Target, small ribosomal subunit protein bS6: MRPYELMVIIDPEVEERTVESSLQKFLNVITTDGGTIEKVDIWGRRRLAYDIKKKSEGIYAVVNFTAAPATAKELDRQLSLNETIMRTKIIRPEDQKVVAE

Starting antibody Fv (each chain numbered sequentially; H: marks heavy, L: light, and target residues have no prefix): VH: QVQLVQSGAEVKKPGASVKVSCKASGYTFTSYYIHWVRQAPGQGLEWMGYINPNSGDTKYHQNFKDRVTMTRDTSISTAYMELSRLRSDDTAVYYCARPRVSSPRAGELGYWGQGTTVTVSS VL: DIVMSQSPSSLSASVGDRVTITCKSSQSLVNEIYVQILLAWYQQKPGKSPKLLIYWASALQSGVPDRFSGSGSGTDFTLTISSLQPEDFATYYCQQILKPTTFGQGTKLEIK

All structures and outcomes here come from computation, not measurement.

## Trial 1

Q: What does L:E32D/L:I33P do to the starting design?

A: Computed binding goes down. L:D32 still hydrogen-bonds to Y50 and L:P33 still meets K89, but R87 loses both its bond to the L:32 backbone and its contact with L:V35. The pair may distort this CDR-L1 loop. The start remains the working design.

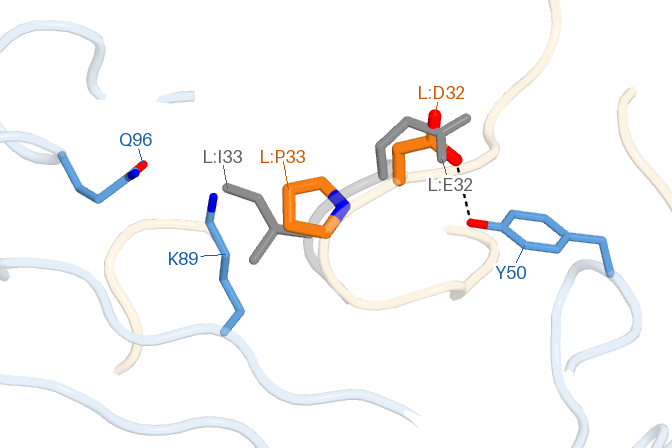
L:E32D/L:I33P near Y50 and K89, with old side chains gray, new ones orange and target residues blue. In every panel, a dashed line is a polar contact in that particular model; some don't hold up in repeat predictions, and the text doesn't count them.

## Trial 2

Q: How does L:I33S/L:V35R fare?

A: Predicted affinity decreases sharply, and no reliable complex emerges. L:I33 lay against K89, while L:V35 nestled among I9, L48, A49, Y50, I52 and R87. That largely nonpolar pocket probably cannot accommodate a long, charged arginine.

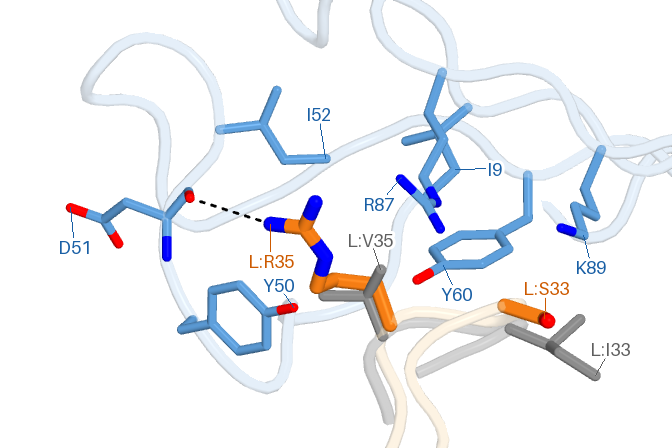
L:I33S/L:V35R with I9, Y50, I52, R87 and K89.

## Trial 3

Q: What follows from H:G107Y/L:E32G?

A: The pair is predicted to be harmful. Glycine at L:32 retains the backbone bond to R87 but has no side chain to offer Y50, and the L:V35–R87 and L:P100–A100 contacts disappear. Neither residue at H:107 engages the target consistently.

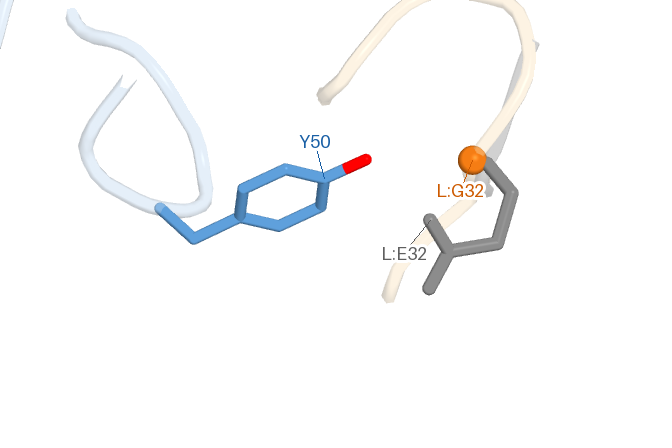
L:E32G beside Y50.

## Trial 4

Q: What is the effect of L:E32L/L:Y55I?

A: Predicted affinity is lower. L:L32 touches Y50 without glutamate's hydrogen bond, and framework residue L:55 loses its bond to R46. New contacts from L:W56 to Y60 and L:A59 to R46 apparently cannot replace these polar interactions.

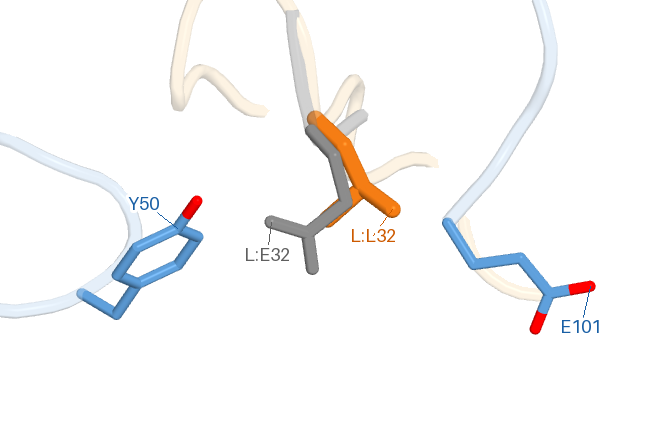
L:E32L with Y50 and E101.

## Trial 5

Q: What happens with H:G107H/L:V35Y?

A: Computed binding goes down steeply, leaving the binder's placement uncertain. H:G107 had no stable partner, whereas L:V35 filled a pocket and made backbone hydrogen bonds with A49 and Y60. Tyrosine is probably too bulky there.

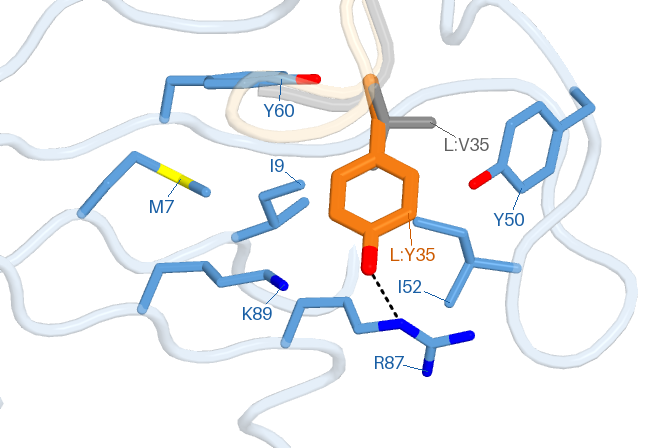
L:V35Y among I9, Y50, I52 and Y60.

## Trial 6

Q: How does L:Y34N/L:K99V compare with the working design?

A: Predicted affinity is far lower, with no dependable binding geometry. L:Y34 hydrogen-bonded to E5 and rested against M7 and W43, a span asparagine is likely too short to cover. L:K99 only grazed A100.

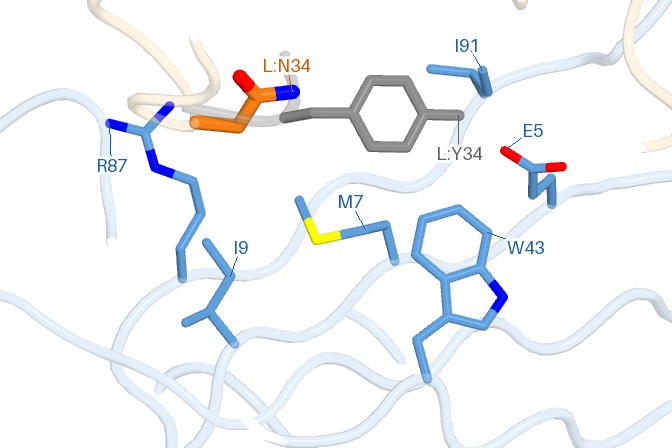
L:Y34N overlaid on the earlier design's pose, near E5, M7 and W43.

## Trial 7

Q: What does H:P104A/L:Q36L do?

A: Predicted affinity increases, and this becomes the working design. L:36 gives up hydrogen bonds to Y60 and the R47 backbone but stays against Y60, whose ring may suit a nonpolar neighbor. The L:I33 backbone gains a bond to R87, and L:Y55 settles against R46. H:A104 only brushes E5 and V98, though neither mutation is tested alone.

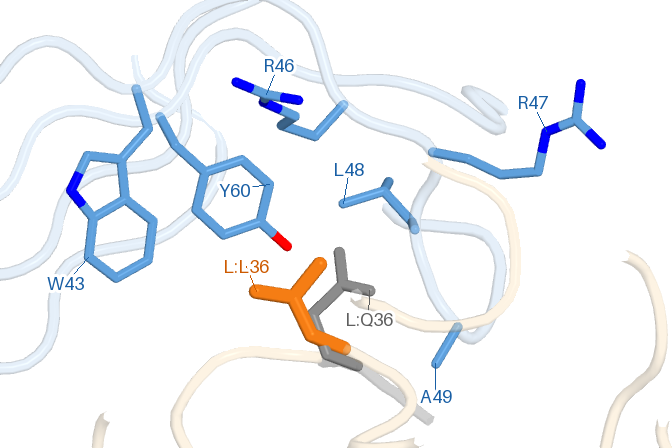
L:Q36L with R46, R47 and Y60.

## Trial 8

Q: How does L:L36I/L:W56Y turn out?

A: It is predicted to diminish binding. L:I36 still meets Y60, but the smaller ring at L:56 keeps W43 and loses R46, suggesting that tryptophan's breadth matters. Heavy-chain contacts with V99, K39 and E5 also vanish.

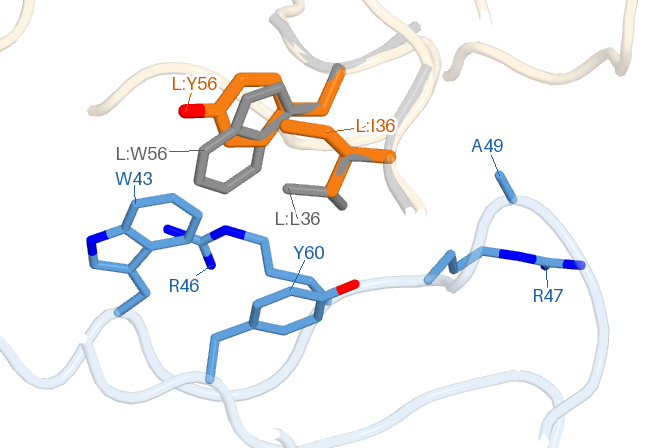
L:L36I/L:W56Y with W43, R46 and Y60.

## Trial 9

Q: What comes of L:L36Y/L:T101G?

A: The pair is predicted to be very harmful, and the complex cannot be modelled reliably. L:L36 lay against Y60 and L:T101 against V99. Tyrosine may crowd the first site, while glycine removes the side chain at the second.

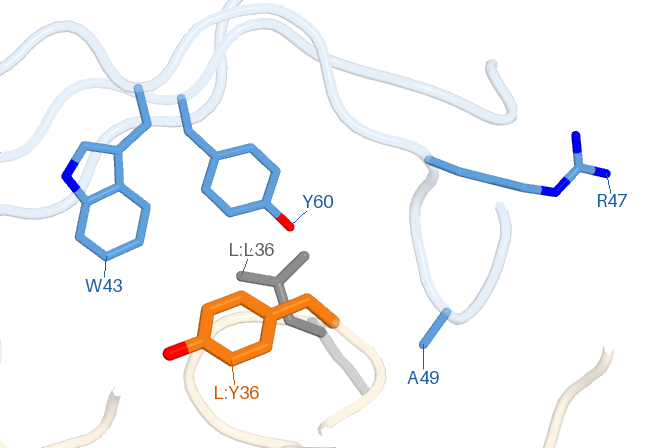
L:L36Y near W43, A49 and Y60.

## Trial 10

Q: Which way does L:V35T/L:S58D move the prediction?

A: Computed binding goes down. L:T35 keeps most of valine's contacts and hydrogen-bonds to R87, and L:D58 forms a salt bridge with R47, but the H:S102–K39 and L:I33–R87 bonds break. Burying a hydroxyl in the nonpolar pocket may cost more than the new bonds return.

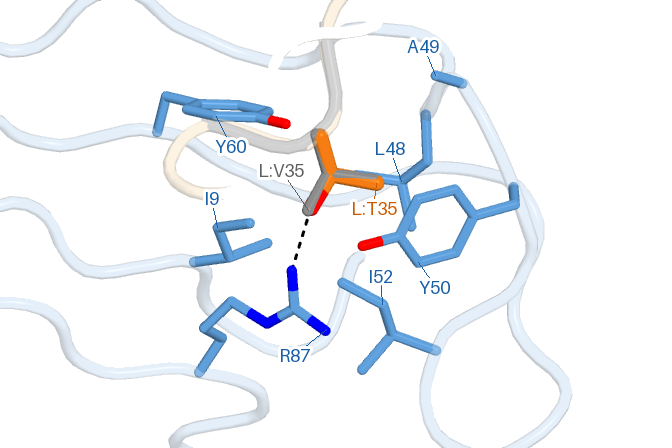
L:V35T among L48, A49, Y50, I52 and R87.

## Trial 11

Q: What is the result of H:Y50I/L:A59W?

A: Predicted affinity decreases. H:I50 scarcely reaches V99, where tyrosine rested. L:W59 leans on R46, but L:Y55 stops doing so, so the added ring may merely trade one contact for another. The H:S102–K39 bond is also lost.

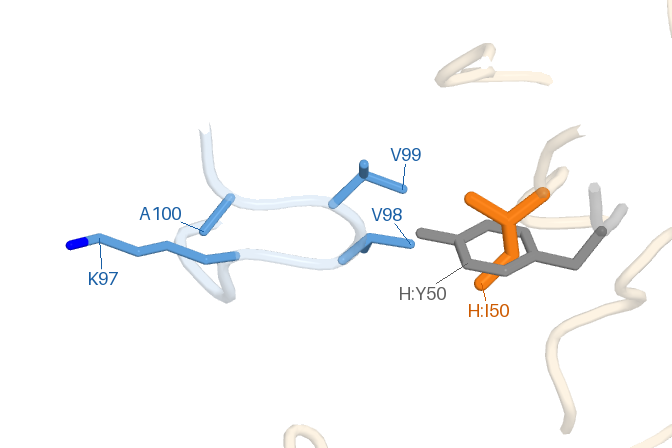
H:Y50I near V98, V99 and A100.

## Trial 12

Q: How does the design respond to H:S102E/L:N31K?

A: Its predicted affinity is lower. Although glutamate could in principle pair with K39, H:E102 loses serine's bond to it and finds no lasting partner. Neighboring H:S103 lets go of E5, while L:K31 only skims Q96.

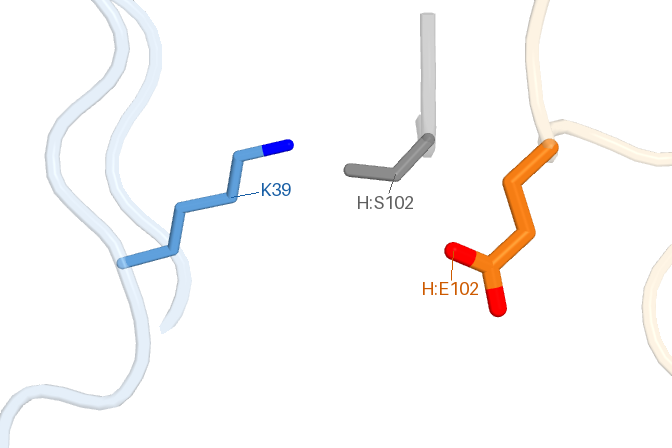
H:S102E beside K39.

## Trial 13

Q: What about H:G107A/L:W56M?

A: These mutations are predicted to diminish binding. L:M56 still reaches W43 and R46, H:A107 grazes V99, and L:V30 loses Y50. A flexible methionine probably matches the flat groups of W43 and R46 less well than tryptophan does.

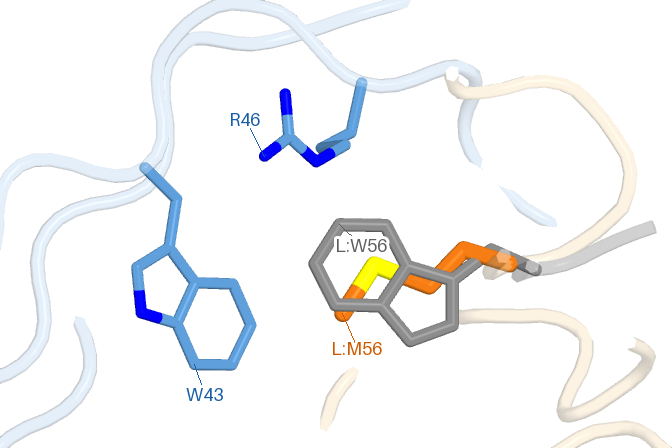
L:W56M with W43 and R46.

## Trial 14

Q: How does L:V30K/L:I97S fare?

A: Computed binding goes up, and both mutations carry forward. L:K30 keeps A49 but loses Y50, and L:97 loses its faint contact with V99. The binder shifts: H:S102 hydrogen-bonds to D41 instead of K39, while H:W47 and H:Y50 leave V99. The mutated residues' own contacts do not explain the gain.

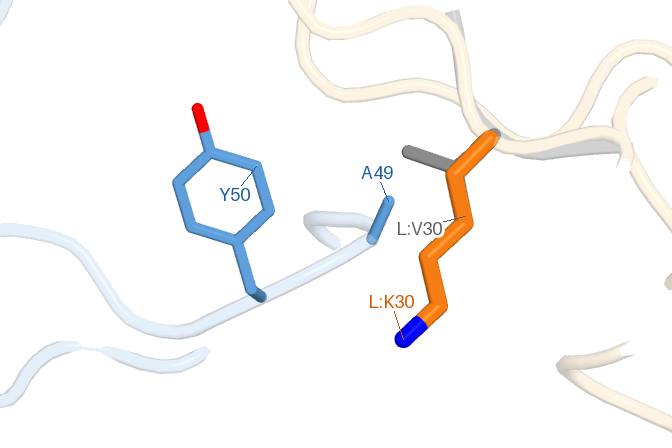
L:V30K beside A49 and Y50.

## Trial 15

Q: What happens with L:E32K/L:L36Q?

A: Predicted affinity decreases greatly, and no trustworthy pose remains. L:E32 bonded to Y50 and R87, and L:L36 touched Y60. Since earlier designs docked with L:Q36, the likelier cause is lysine, perhaps repelled by R87 and K89.

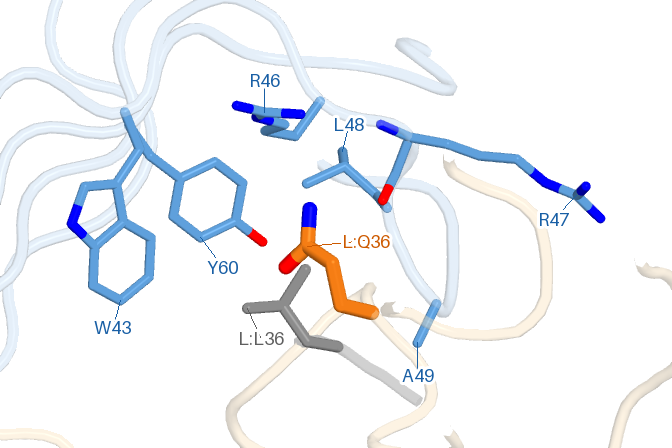
L:L36Q overlaid on the earlier design's pose, near R47 and Y60.

## Trial 16

Q: What does H:S31T/L:L36E do?

A: It is predicted to diminish binding severely, with no well-defined complex. H:S31 only brushed K39, and threonine is a mild substitution. Burying glutamate's charge where leucine met Y60 is the more plausible problem.

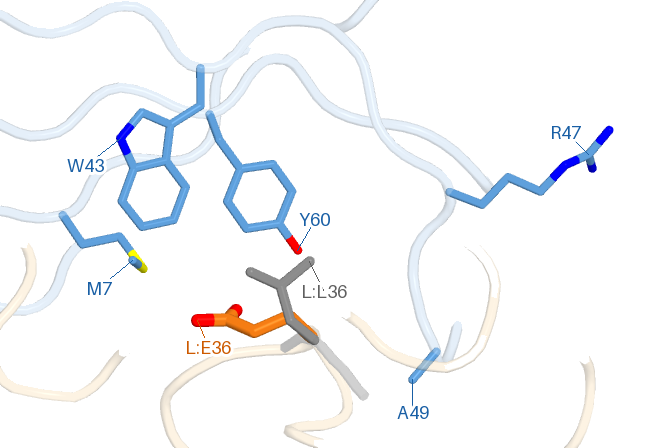
L:L36E near M7, W43 and Y60.

## Trial 17

Q: What is the effect of H:A104P/H:A106L?

A: The pair is predicted to boost binding and enters the working design. The restored H:P104 keeps P93 but loses backbone bonds to E5 and Q96, and H:S102 leaves K39 and D41. H:L106 reaches W43, which alanine did not, and H:R105 gains I91. Added nonpolar contact may outweigh the lost bonds.

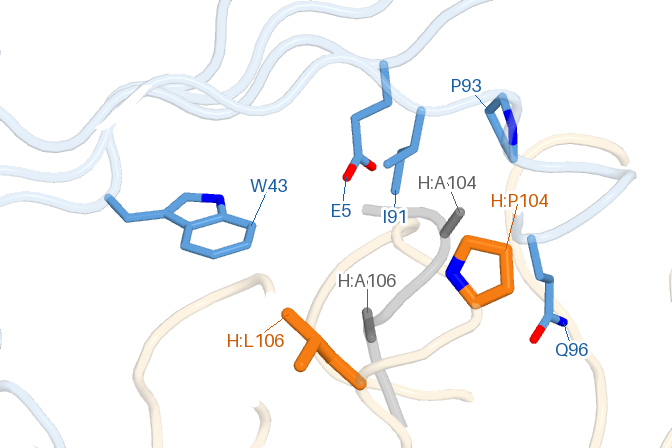
H:A104P/H:A106L with E5, W43, I91, P93 and Q96.

## Trial 18

Q: How does H:L106M/L:I37F compare?

A: Predicted affinity is about the same, so the working design stays. H:M106 still meets W43 and L:F37 still meets A49, suggesting that both sites tolerate other nonpolar shapes. New contacts, including an H:R105 bond to the R92 backbone, may offset the lost L:E32–Y50 bond.

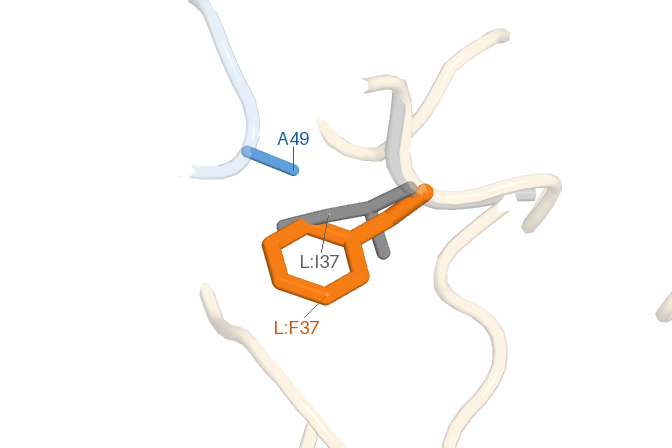
L:I37F beside A49.

## What the predictions favor

The best design, from trial 17, carries H:A106L/L:V30K/L:Q36L/L:I97S, with a confidently modelled interface and far higher predicted affinity than the start: VH: QVQLVQSGAEVKKPGASVKVSCKASGYTFTSYYIHWVRQAPGQGLEWMGYINPNSGDTKYHQNFKDRVTMTRDTSISTAYMELSRLRSDDTAVYYCARPRVSSPRLGELGYWGQGTTVTVSS VL: DIVMSQSPSSLSASVGDRVTITCKSSQSLKNEIYVLILLAWYQQKPGKSPKLLIYWASALQSGVPDRFSGSGSGTDFTLTISSLQPEDFATYYCQQSLKPTTFGQGTKLEIK

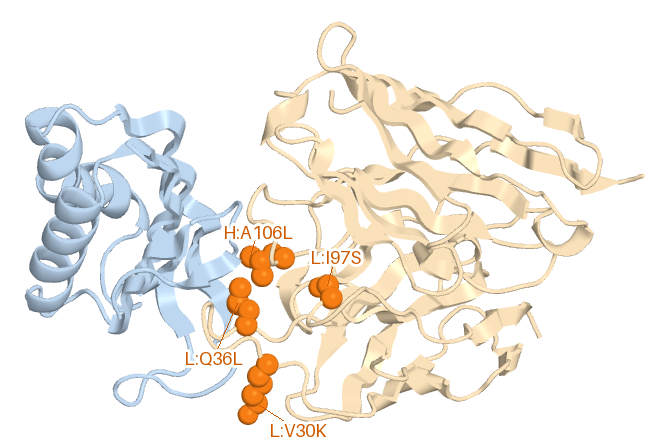
The final complex, with the target pale blue, the binder pale orange and side chains differing from the start as orange spheres.

Because mutations come in pairs, preferences at single positions are inferences. The predictions favor an interface built on CDR-L1: glutamate at L:32 bonding to Y50, tyrosine at L:34 spanning E5, M7 and W43, a compact valine at L:35 in the pocket around I9 and I52, and leucine at L:36 against Y60. They also favor L:Y55 bonding to R46, the broad ring of L:W56 across W43 and R46, and leucine or methionine at H:106 on W43.

They disfavor bulk, charge or polarity at L:35, tyrosine or glutamate at L:36, a positive charge at L:32, and smaller replacements for the aromatics at L:34, L:55 and L:56.